# Fitting a nanobody to the carrier domain of tyrocidine synthase 3

This site on the carrier domain of tyrocidine synthase 3, from Brevibacillus parabrevis, posed a problem of mixed chemistry. Its helices and adjoining loop placed methionine, leucine and proline among serines and charged residues. A binder had to cover nonpolar surface while compensating any polar groups it deprived of water.

All structures and outcomes described here were computed, with predictions rather than experiments deciding each comparison. Residues are numbered sequentially along each chain, without an antibody numbering scheme.

Target: APRSVWEARLAQVWEQVLNVPQVGALDDFFALGGHSLRAMRVLSSMHNEYQVDIPLRILFEKPTIQELAAFIEETA

Starting nanobody: EVQLVESGGGVVQPGRSLRLSCAASGFTFSSYFMHWVRQAPGKGLEWIGNIGEDGYLIYNPSLKSLVTISRDDSTNTLYLQMNSLRAEDTAIYYCARSDDFSFNIERLLRAMDYWGKGTLVTVSS

Here is the predicted structure of the unmutated complex.
Amino acid sequence: APRSVWEARLAQVWEQVLNVPQVGALDDFFALGGHSLRAMRVLSSMHNEYQVDIPLRILFEKPTIQELAAFIEETA
Amino acid sequence: EVQLVESGGGVVQPGRSLRLSCAASGFTFSSYFMHWVRQAPGKGLEWIGNIGEDGYLIYNPSLKSLVTISRDDSTNTLYLQMNSLRAEDTAIYYCARSDDFSFNIERLLRAMDYWGKGTLVTVSS
Repeated sequence: APRSVWEARLAQVWEQVLNVPQVGALDDFFALGGHSLRAMRVLSSMHNEYQVDIPLRILFEKPTIQELAAFIEETA
Repeated sequence: EVQLVESGGGVVQPGRSLRLSCAASGFTFSSYFMHWVRQAPGKGLEWIGNIGEDGYLIYNPSLKSLVTISRDDSTNTLYLQMNSLRAEDTAIYYCARSDDFSFNIERLLRAMDYWGKGTLVTVSS
């Protein structure tokens, strides 16, 4: 079960951007096939769908769903 | 030394098009986000858009229909194509680089560590 709404939302965006089923909270974006273009698509989707602005550096520093959701909750 | 030199500015009649260039040197051009930012007389900075290392383009939504950004990594040159120019497009146009991106414009402007001196565009009949 998702620990927060943001973990669920991020997982859905990652599944769509990365074309993978069922992203776990501890999966690493880059290990799942993420790269700079796909990272920009995630940032754009989060901005457009949820009005959340994630700096690109944060995705590189915190590349798991759990870490990224925590960043969003801390700065939202 | 990092250098960004804009060119192509000048006086242009309303309705015309203009292409600006930004020549980059002193860094690995292909590894940075490159941005265009403008400042109209008496106004604050207005971000126009950027292009990332992979060619990913993001524009200010209010300017998206008027501008096209491109980059040529073989000549280390950033371009801004502006169409259907209006008097309110009169401004100093700057190029800048960043190694980060954010949709928060204030944060994005602070991430731009090197700026050119700017090129003046005057739209006047």

## 1. D54E+F103W

The binder's D54, in CDR2, hydrogen-bonded to target S36, while F103, in CDR3, lay against target L43, S44, H47 and D53. In the prediction, D54E+F103W appeared to impair binding severely. No reliable binding arrangement emerged. The larger indole may have fitted poorly, but this candidate could not separate the two replacements.

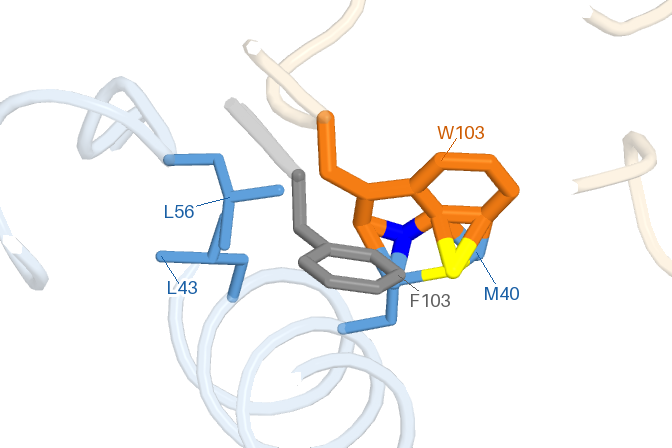
F103W near target M40, L43 and L56, with the old binder overlaid on the new pose, the old side chain gray, the new one orange and target residues blue. These views use one predicted model apiece and draw its polar contacts as dashes; a bond that most other predictions lack is treated as absent in the text.

## 2. D54I

Isoleucine replaced the binder aspartate that hydrogen-bonded to target S36. D54I appeared inconsequential for predicted binding, and the starting design stayed. I54 rested on target L37, while binder D100 lost its salt bridge to target R57 and binder S102 lost contact with target P55. The new nonpolar contact may have offset these losses.

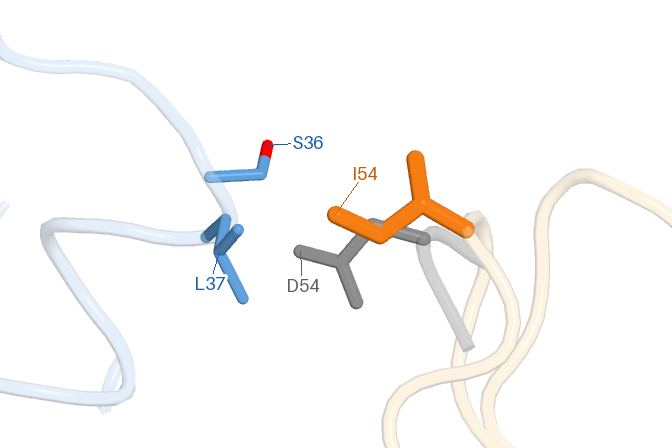
D54I beside target S36 and L37.

## 3. S102T+R107E

The binder's S102 and R107, both in CDR3, lay against target P55. Benchmarked against the starting design, S102T+R107E ranked higher for predicted binding and became the best design so far. T102 kept the proline contact, whereas E107 only grazed it. Either the added methyl group or the charge reversal could have helped.

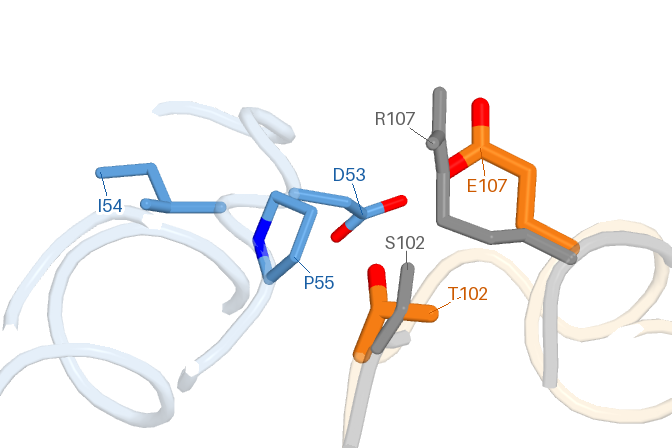
S102T+R107E beside target D53, I54 and P55.

## 4. F33Y+F101M

Binder F33, in CDR1, covered target M40 and L56. Binder F101, in CDR3, also touched M40 and shared a backbone hydrogen bond with L56. Here F33Y+F101M sharply lowered predicted binding. The binder could not be placed with confidence. Adding a hydroxyl near nonpolar surface or exchanging a rigid ring for a flexible chain might each have been costly.

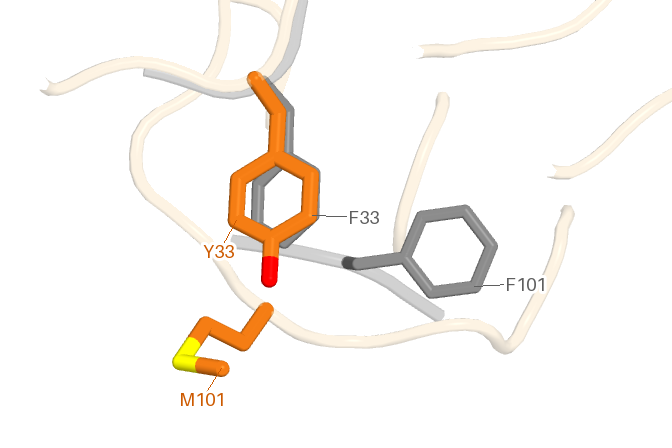
F33Y+F101M, with the old binder overlaid on the new pose and no target residue near enough to draw.

## 5. T102S

Binder T102, resting on target P55, reverted to serine while E107 remained. The variant's predicted grip was looser than before, so threonine stayed. Serine still touched P55, but binder Y56 lost contact with target L37. In this background, threonine's branching may have helped position the binder.

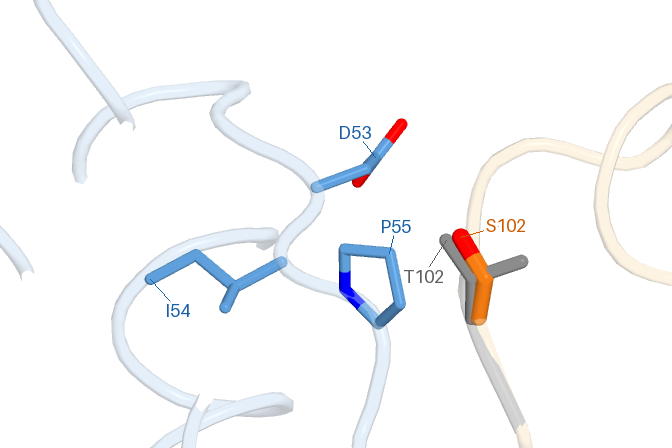
T102S beside target D53, I54 and P55.

## 6. T102V+F103L

Valine removed the hydroxyl of binder T102 beside target P55, and leucine replaced the F103 ring that lay near target L43, S44 and H47. T102V+F103L appeared to impair modelled binding greatly. With no dependable pose, the cost of losing the hydroxyl or the ring could not be traced to particular contacts.

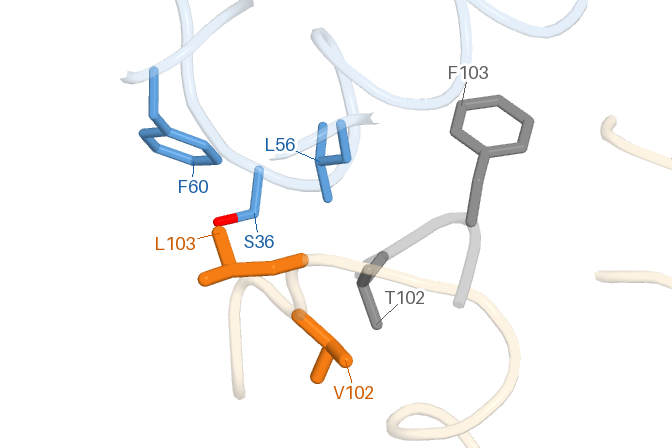
T102V+F103L near target S36, L56 and F60, with the old binder overlaid on the new pose.

## 7. T102H

Histidine replaced the binder threonine next to target P55. T102H appeared highly detrimental to predicted binding. The pose became uncertain, perhaps because an imidazole was too bulky for a position that had accepted serine and threonine.

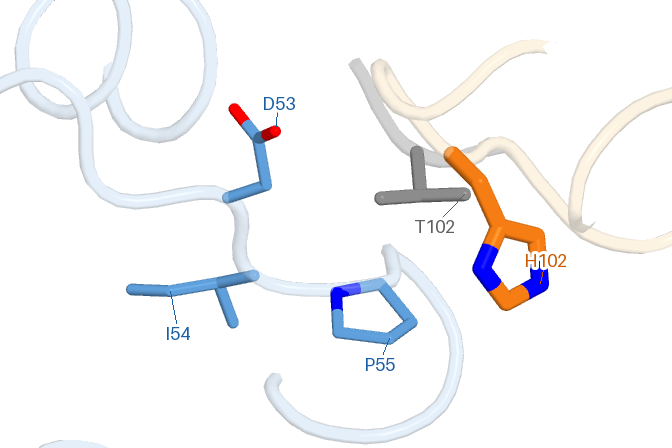
T102H beside target D53, I54 and P55.

## 8. D54E

Glutamate lengthened binder D54, which by now only brushed target S36 and L37. Against the best design so far, D54E ranked higher for predicted binding and was carried forward. E54 settled against L37. Isoleucine had done so without benefit, suggesting that reach and retained charge mattered together. The result also cast suspicion on F103W in the first candidate, although the backgrounds differed.

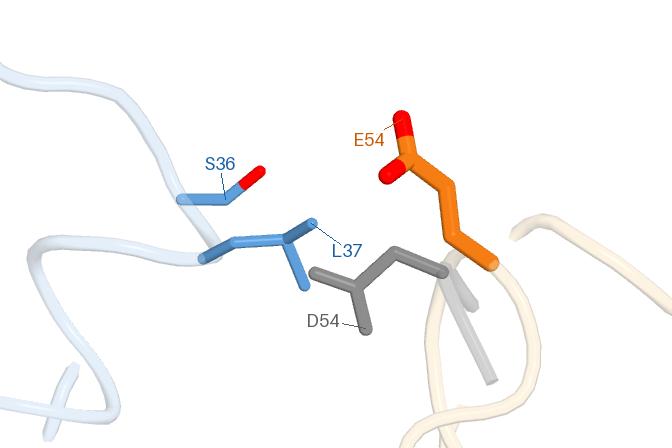
D54E beside target S36 and L37.

## 9. N104Y

Binder N104, in CDR3, sat against target D53. Here N104Y lowered predicted binding steeply. Tyrosine kept that contact, and binder E54 lost target L37. Meanwhile, binder Y56 gained packing with target R41 and a hydrogen bond to target S44, and binder E107 formed a salt bridge with target R57. These contacts did not explain so large a decline.

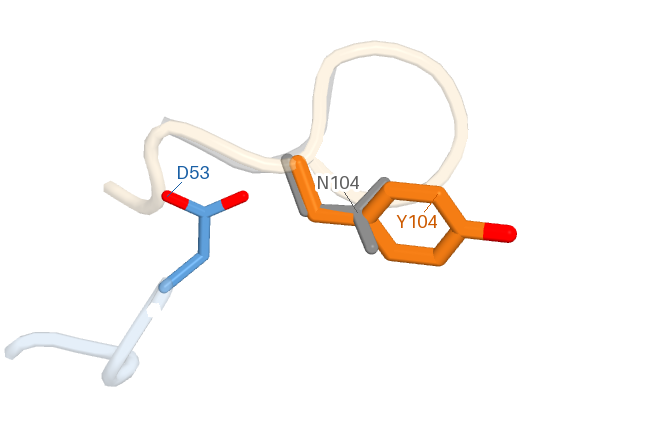
N104Y beside target D53.

## 10. I58V

Valine shortened binder I58, a CDR2 residue that skimmed target M40. The I58V variant's predicted grip was slightly tighter than before, and the replacement was kept. V58 touched M40 just as lightly, leaving the small gain unexplained.

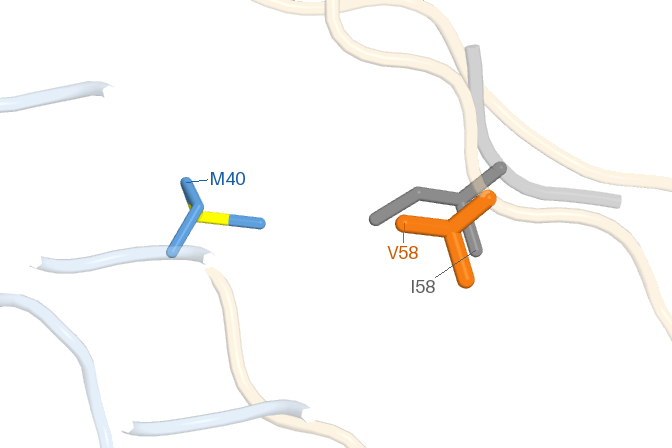
I58V beside target M40.

## 11. E53Y

Binder E53, in CDR2, made only glancing contact with target S36 and L37. E53Y appeared to impair computed binding and was dropped. The tyrosine pressed against S36, but binder Y56 lost its contact with L37. The new ring may have disturbed neighbouring packing.

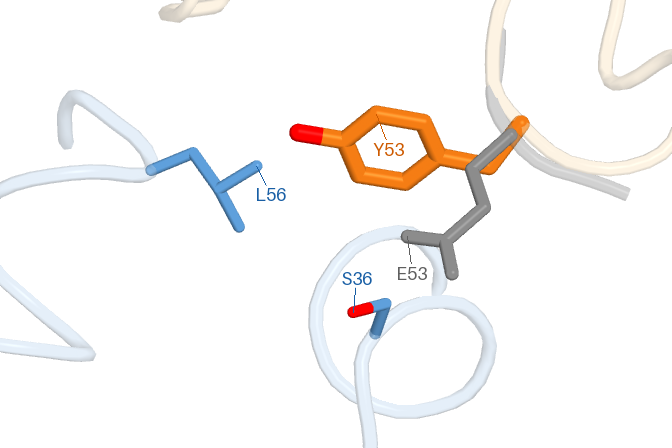
E53Y beside target S36 and L56.

## 12. Y56A

Alanine removed the CDR2 ring of binder Y56, which covered target L37 and M40. Y56A appeared detrimental to predicted binding, so tyrosine remained. Alanine scarcely reached either residue, probably leaving nonpolar surface uncovered.

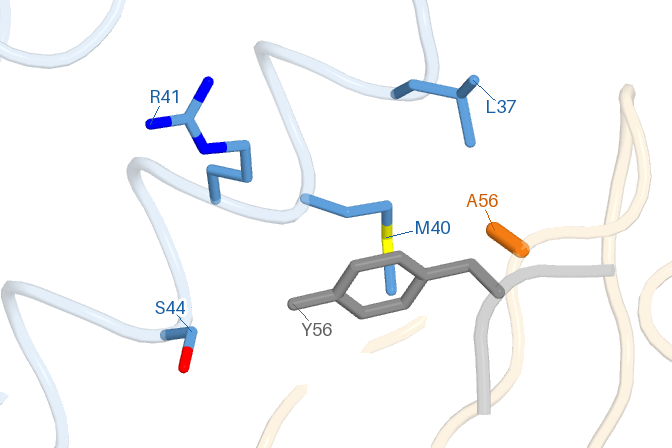
Y56A beside target L37, M40, R41 and S44.

## 13. T102S

Serine was tried again, now in a binder carrying E54 and V58, where T102 only brushed target D53, I54 and P55. Against the best design so far, T102S ranked about equally for predicted binding, and threonine stayed. Serine grazed D53 and P55, while binder D99 gained a salt bridge to target R57. Threonine's earlier advantage therefore seemed to depend on the surrounding sequence.

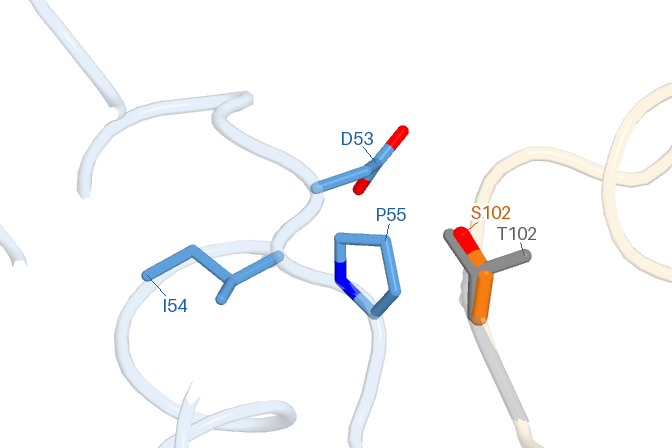
T102S beside target D53, I54 and P55.

## 14. D100Y

Binder D100, in CDR3, hydrogen-bonded to the backbone of target L56 and R57, and both packed against R57 and formed a salt bridge with it. Here D100Y drastically lowered predicted binding. No trustworthy pose remained. A bulky, neutral phenol probably could not replace a compact carboxylate suited to both backbone amides and arginine.

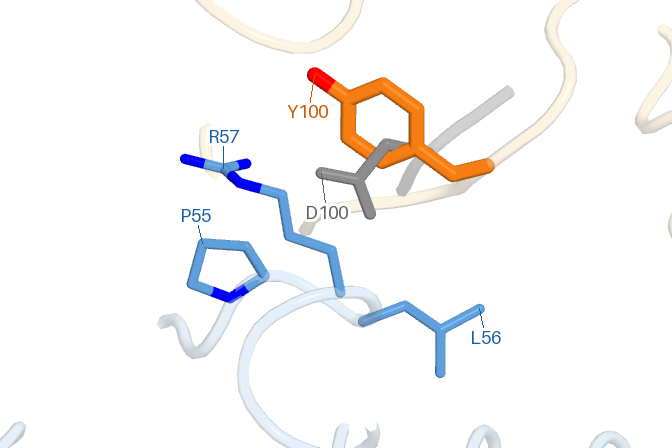
D100Y beside target P55, L56 and R57.

## The resulting design and the target's preferences

The best design overall carried D54E+I58V+S102T+R107E. Its predicted binding ranked far above that of the start, with moderate confidence in the modelled interface.

Final nanobody: EVQLVESGGGVVQPGRSLRLSCAASGFTFSSYFMHWVRQAPGKGLEWIGNIGEEGYLVYNPSLKSLVTISRDDSTNTLYLQMNSLRAEDTAIYYCARSDDFTFNIEELLRAMDYWGKGTLVTVSS

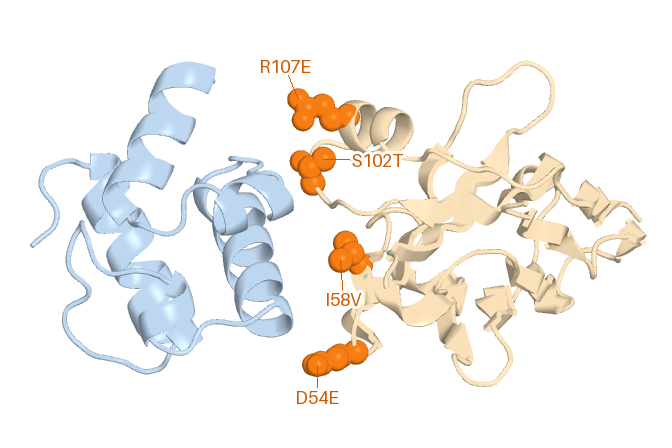
The final complex, with the target pale blue, the binder pale orange and side chains differing from the start shown as orange spheres.

The predictions favored aromatic cover for the target's helical surface: binder F33 on target M40 and L56, binder Y56 on target L37 and M40, binder F101 on target M40, and binder F103 on target L43, S44 and H47. Only Y56 was tested alone, so the case for each phenylalanine was less direct. Binder D100 appeared to be the polar anchor at target L56 and R57, alongside the backbone hydrogen bond of F101.

Around this core, the predictions favored a binder with glutamate at 54, a small hydroxyl-bearing residue at 102 and, slightly, valine at 58. E107 was retained without separate evidence of benefit. They argued against the paired replacements involving the phenylalanines, against trimming Y56, and against introducing bulky rings at binder positions 53, 100, 102 or 104.